The target is a protein annotated as a periplasmic heavy metal sensor, from a Nitrospirota bacterium; the sequence used may be just one domain of it. The site lies mainly along a helical stretch that mixes hydrophobic and charged side chains.

Target sequence: MRNAWMLMLTLVATTLVAGGCARQHGYGTGGSYREPAFARGLAETNELVDLTVKDPEKAKQAKAILQDIVNESAQSFKKTRDYDQKFYALNANYEATPDQFMKVLDEQNNERMASETRILGLRFKLKALLTAQEWKDLTDAMDKRRSRYMPKKEGMSGGAP

Starting binder, an 85-residue minibinder: SYLEKKKNNFMRHIKKVISRMENHPHPDLKKDSAYQKVFNEFKDLENKLEKIDFDDDKPDIIDMLRSAQSKYRKLIAKLFEILRR

A model of the two together, with the target as the first chain:
């Protein structure tokens, strides 16, 4: 099974890799670049919902839930950037104490858990809205869309080899 | 105490997840053994946090909360994977 839902969830549900870890590239690149990517991802997903969910009212509700997931993920990414700025300020403060760092870490962990809990609730709502066949059709469409992009991006099959 | 307030906030999240898992309408999901295992692990986590004695000045309480948060996030990840099916 392809990870189309993993990618959608990665775009909208799990923000943890993008901005937190001190030993990784923790520089959140400009939020403006991330915001256009979220909007494009939502537009592509909405198109696939329209293609796979025949009932217009159900499709409208599914798109509203997906919008809420995207909005929550965008807020979580923005909060991650805000915490990166707080950590940067503490690291630049010669008098910063370990207790001050732990307090900011605590706040960040609480916000991460809150966001994950809200996104999980939205995911339950989306799954309850769609039939098993609609769910499969949507995930298959996402896999197909991304599979075509990746092989074509890797290179044209040149006919000579 | 401050740590107890942090535990209470954490417990609200656990209770929301447990409630969503209990109230989900899909019967095949509730019969799934992996789903039930994750549910039981959330219940175990809830029980462990409820039993913390904050009146004892134990240095282990911070480590217990940190370990519980790590477990919570792992369980959430497993639940997202199960829901994908």

Nothing here was measured experimentally: all structures and effects on binding are computational predictions.

At the start, the binder's first and fourth helices lay against the target from about Met113 to Ala128. A script chose the substitutions, making each candidate from the best design so far.

## Candidate 1

Leu79→Tyr/Arg85→Gln was a large predicted loss for binding. Leu79, in the binder's fourth helix, had rested on target Leu120 and Phe124, while the terminal Arg85 only grazed target Lys127 and Trp135. The candidate could not be placed reliably on the target. A bulky, hydroxyl-bearing ring may fit poorly where leucine sat, though neither change was tested alone.

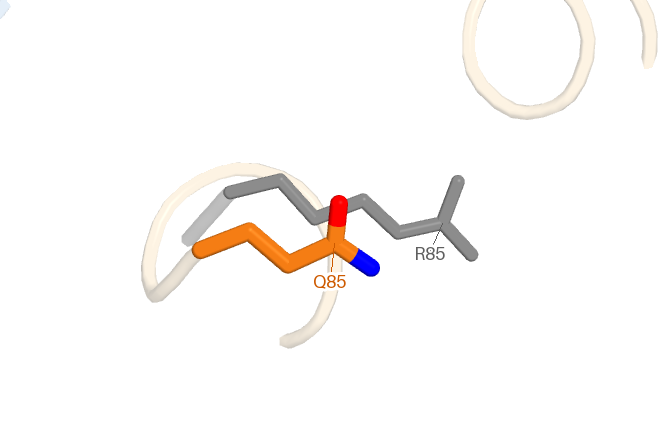
Arg85→Gln, with no target residue near enough to draw; close-ups show old side chains in gray, new ones in orange and target residues in blue. Here and below, any dashes link polar atoms that lie close in one sampled model; the discussion ignores those that don't recur across predictions.

## Candidate 2

The binder bearing Arg20→Glu/Met21→Asn fell far short of the best design so far in predicted binding. In the first helix, Arg20 had lain across target Gly121 and Phe124, and Met21 had brushed Phe124. Glu20 reached only Phe124, Asn21 made no lasting contact, and binder Leu79 lost Phe124 too. Shorter polar side chains probably covered this nonpolar patch less well.

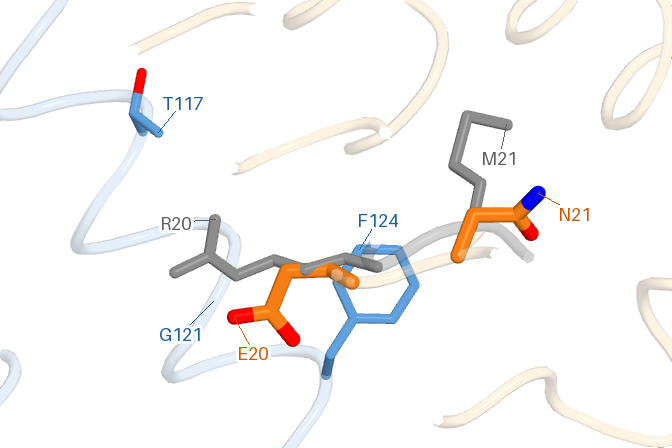
Arg20→Glu/Met21→Asn beside target Thr117, Gly121 and Phe124.

## Candidate 3

With Lys6→Gln/Gln69→Val, predicted binding was essentially unaffected. Binder position 6 only skimmed target Asp106 and Asn110 either way. Val69, in the fourth helix, kept glutamine's contact with target Met113 and added Asn109, and binder Arg66 met target Met102. The extra packing brought no evident benefit, and the starting design stayed.

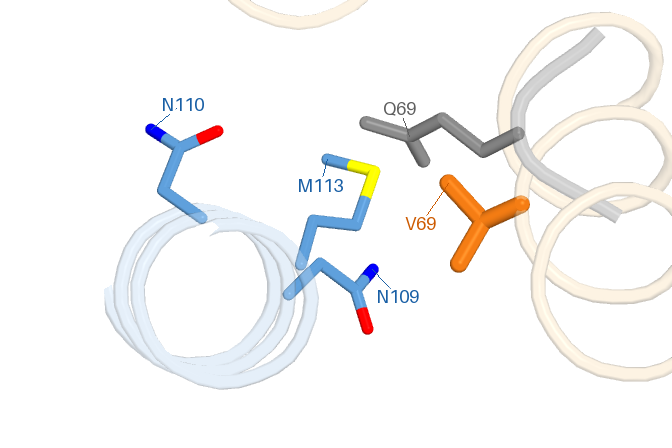
Gln69→Val with target Asn109, Asn110 and Met113.

## Candidate 4

For Arg73→Met/Ile76→Arg, the prediction was a large loss of affinity. Binder Arg73 had formed a salt bridge with target Glu116, despite the like charge of target Arg112 nearby, and Ile76 had lightly touched target Glu116 and Leu120. No dependable complex emerged. Removing the bridge or putting a charge beside Leu120 could each have been costly.

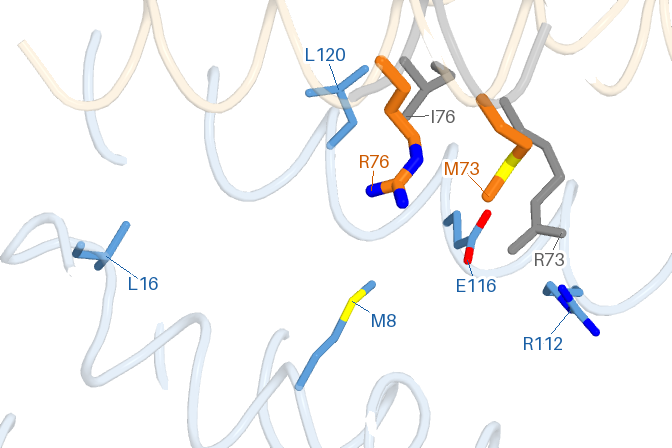
Arg73→Met/Ile76→Arg near target Arg112, Glu116 and Leu120.

## Candidate 5

Tyr35→Gln/Tyr72→Asp weakened predicted affinity. Tyr35, in the binder's third helix, had leaned on target Phe124, which glutamine scarcely reached. Tyr72 had packed against target Met113 and hydrogen-bonded to Thr117; aspartate did neither and brought a negative charge near target Glu116. Binder His13 and Leu83 also lost packing. Reduced aromatic coverage and charge repulsion are both plausible causes.

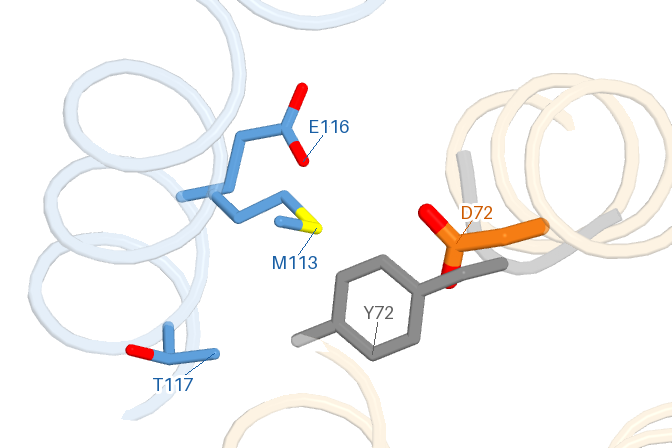
Tyr72→Asp with target Met113, Glu116 and Thr117.

## Candidate 6

Gln69→Arg/Arg85→Gln was a predicted gain for binding. Arg69 packed on target Asn109 instead of Met113, and Gln85 made a backbone hydrogen bond with target Lys127. Binder Lys6, Arg20 and His26 picked up target Asp106, Leu120 and Ala128, respectively, although Tyr72 and Leu83 lost hydrogen bonds and Leu79 slipped off Phe124. Better contact at the ends of the site may have outweighed those losses. Both substitutions were carried forward.

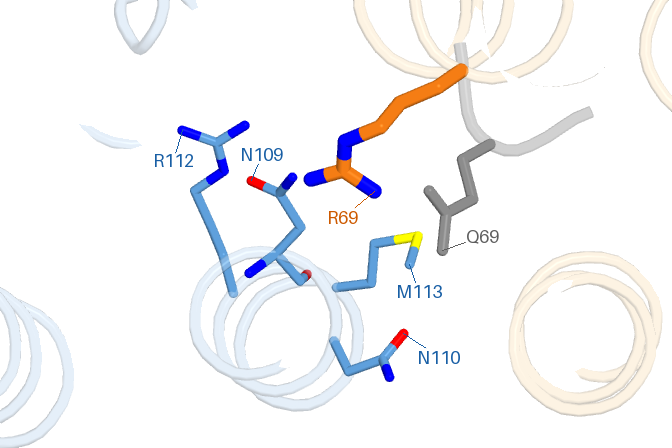
Gln69→Arg among target Asn109, Asn110, Arg112 and Met113.

## Candidate 7

The binder bearing Tyr72→Phe/Glu81→Arg was predicted to perform far worse than the best design so far. Phe72 still rested on target Met113, and binder position 81 had no persistent target contact before or after. The binder shifted, with Arg20 leaving target Leu120 while His26 and Leu83 gained hydrogen bonds to target Lys127. These contacts do not explain the drop, particularly as the parent's Tyr72 already lacked its hydrogen bond.

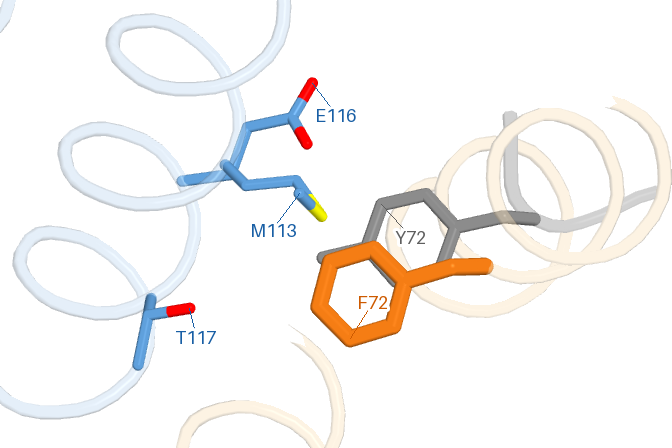
Tyr72→Phe beside target Met113, Glu116 and Thr117.

## Candidate 8

With Tyr2→His/His24→Phe, predicted binding improved. In the loop after the binder's first helix, His24 had packed only on target Phe124; phenylalanine also covered Lys127 and Ala128, a surface that plausibly suits a larger nonpolar ring. His2 gave up tyrosine's hydrogen bond to target Asp106. As the binder repositioned, its Arg66 and Arg69 replaced Lys6 as salt-bridge partners of Asp106, and its Met21 settled on Phe124. Both substitutions were kept, and their contributions cannot be separated.

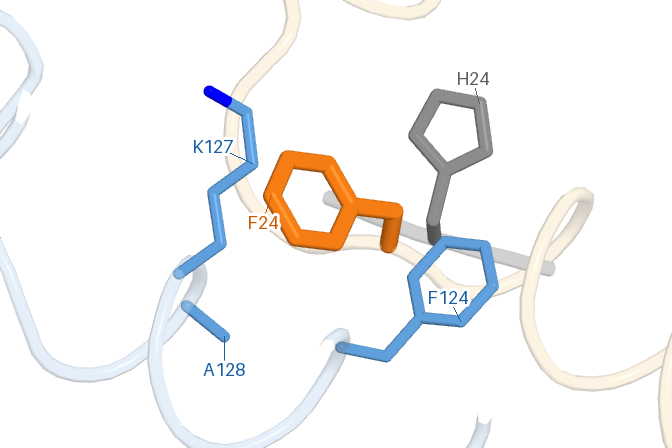
His24→Phe with target Phe124, Lys127 and Ala128.

## Candidate 9

For Tyr72→Met/Leu83→Tyr, the computed result was a steep fall in affinity. In this parent, Tyr72 again hydrogen-bonded to target Thr117 while packing on Met113. Binder Leu83 nestled among target Arg123, Phe124 and Lys127, with backbone hydrogen bonds to Lys127 and Trp135. The candidate found no convincing placement. Methionine cannot reproduce the hydroxyl's bond, and tyrosine may have crowded the leucine's niche.

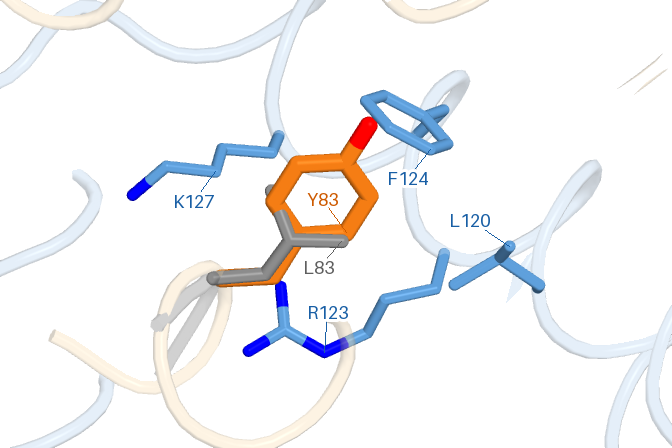
Leu83→Tyr laid onto the earlier design's pose, with target Leu120, Arg123, Phe124 and Lys127.

## Candidate 10

Phe10→His/Leu79→Gly greatly weakened predicted affinity. Binder Phe10 had covered target Met113, and Leu79 had contacted target Leu120 and Phe124. The modelled complex was too uncertain to read. Histidine is more polar than phenylalanine, while glycine removes the side chain and tends to destabilize helices. Together with candidate 1, this hinted that position 79 needs something close to leucine's size.

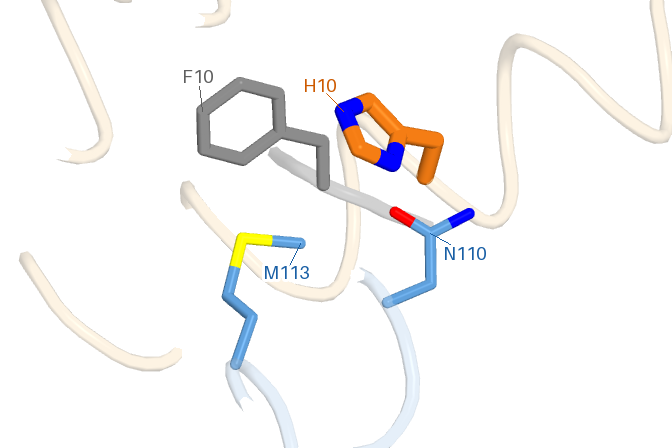
Phe10→His laid onto the earlier design's pose, near target Asn110 and Met113.

## Candidate 11

Arg69→Gln/Arg84→Glu was predicted to be about neutral for binding. Arg69 had bridged to target Asp106, hydrogen-bonded to Asn110 and packed on Asn109 and Met113. Glutamine kept only Met113, but binder Lys6 resumed its bridge to Asp106. Glu84, ending the fourth helix, traded a salt bridge with target Asp143 for one with Arg123, touched Asn3 and Trp5, and retained the backbone bond to Trp135. Alternative charge partners may have compensated. The pair was not kept.

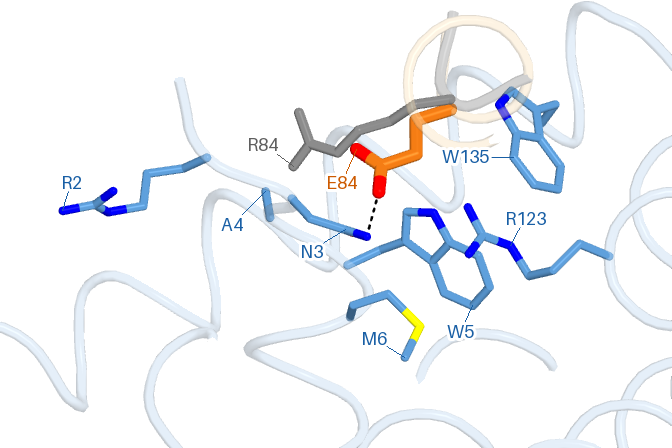
Arg84→Glu with target Asn3, Trp5, Arg123 and Trp135.

## Candidate 12

The binder bearing Phe24→Met/Arg84→Met roughly matched the best design so far in predicted binding. Met24 held target Phe124 and Lys127 but missed Ala128, and binder Tyr35 lost Phe124. Met84 gave up the bridge to target Asp143, packed on Trp5 and Trp135, and preserved the backbone bond. A long nonpolar side chain thus seemed serviceable at both positions, but neither substitution was adopted.

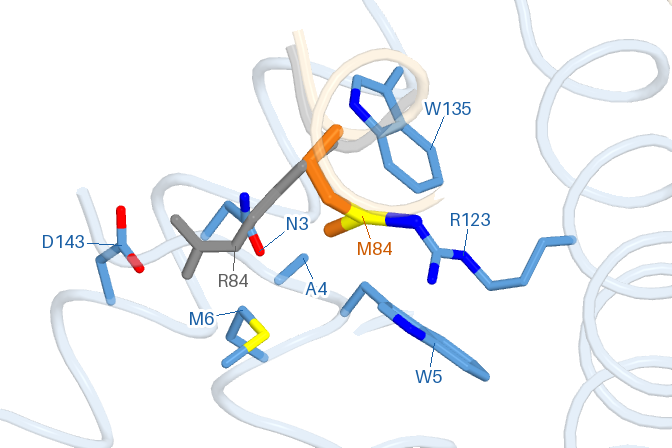
Arg84→Met near target Trp5, Arg123, Trp135 and Asp143.

## Candidate 13

With Phe24→Val/Pro25→Tyr, predicted binding suffered badly. Val24 reached only target Phe124, and Tyr25 kept proline's contact with target Ala128. Binder His26 moved from Ala128 to Lys127, and Tyr35 left Phe124, but both had also happened harmlessly in candidate 12. Valine's short reach or the loss of proline's constraint on the loop is therefore a likelier cause.

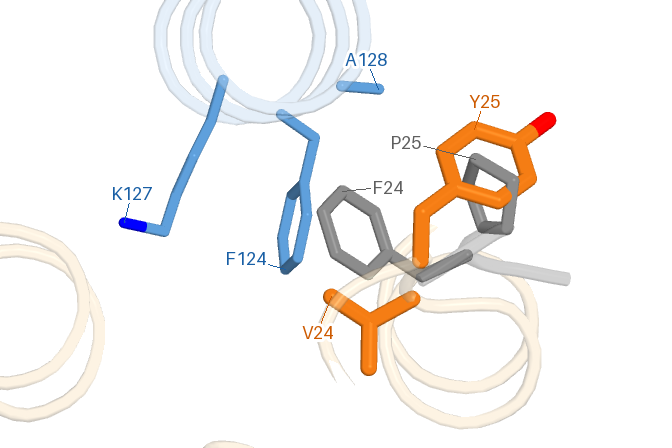
Phe24→Val/Pro25→Tyr with target Phe124, Lys127 and Ala128.

## Candidate 14

For Lys6→His/Gln85→Tyr, the prediction was a loss of affinity. Binder Lys6 had been at the fringe of target Asp106, and histidine hydrogen-bonded to Asn110 instead. Gln85 made only glancing contact with target Lys127 and Trp135 in this parent, whereas Tyr85 formed a backbone hydrogen bond with Lys127. These apparent gains leave the decline unexplained.

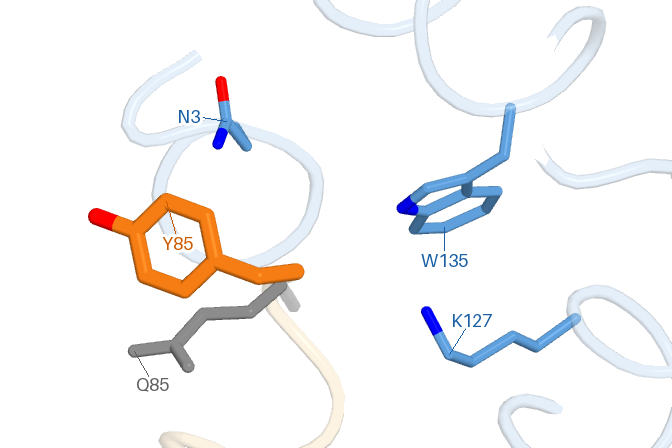
Gln85→Tyr near target Asn3, Lys127 and Trp135.

## Candidate 15

Tyr35→Leu/Leu83→Pro sharply weakened predicted affinity. Both original residues had packed on target Phe124, and Leu83 had also made backbone bonds to target Lys127 and Trp135. No trustworthy binding arrangement was found. Proline lacks an amide hydrogen and could have distorted the end of the fourth helix, though losing the ring at position 35 may also have mattered.

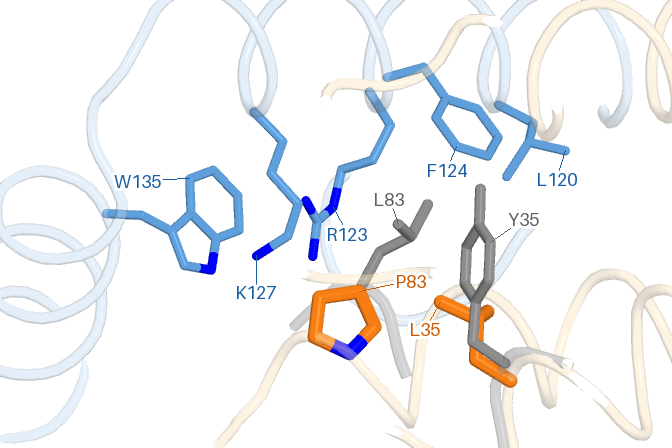
Tyr35→Leu/Leu83→Pro laid onto the earlier design's pose, with target Arg123, Phe124, Lys127 and Trp135.

## What the target wants

The best design overall was candidate 8, carrying Tyr2→His/His24→Phe/Gln69→Arg/Arg85→Gln. Its predicted binding was far better than the starting design's, and its interface was modelled with confidence.

Final binder: SHLEKKKNNFMRHIKKVISRMENFPHPDLKKDSAYQKVFNEFKDLENKLEKIDFDDDKPDIIDMLRSARSKYRKLIAKLFEILRQ

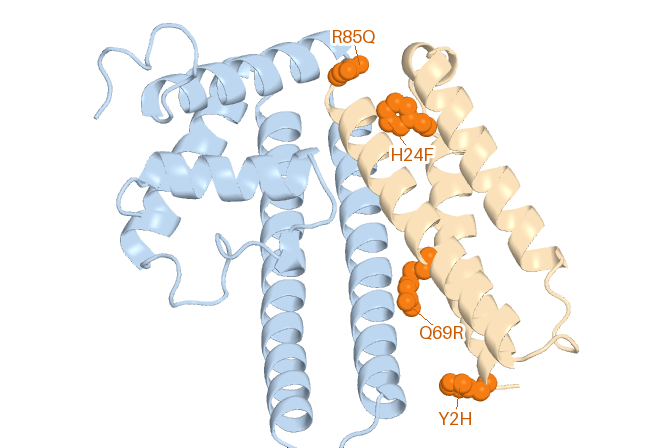
The whole final complex, with the target in pale blue, the binder in pale orange and side chains that differ from the start as orange spheres.

Because substitutions came in pairs, preferences at single positions remain inferences. The predictions favored close, largely nonpolar coverage of target Leu120 and Phe124: leucine at binder positions 79 and 83, long side chains at 20 and 21, tyrosine at 35, and phenylalanine or methionine at 24 beside Pro25. Binder Val17 and Phe80 also packed on Leu120 but were never varied. Around target Met113 and Thr117, the favored designs kept Phe10 and Tyr72.

Charged contacts completed the modelled interface, with binder Arg73 facing target Glu116, and Arg66 and Arg69 facing Asp106. Position 69 accepted arginine, glutamine or valine, and position 84 accepted arginine, glutamate or methionine, all three keeping the backbone bond to target Trp135.

The predictions argued against shrinking or adding polarity to the side chains around target Phe124, putting tyrosine in place of either leucine, bringing a negative charge near target Glu116, and introducing glycine or proline into the binder's fourth helix.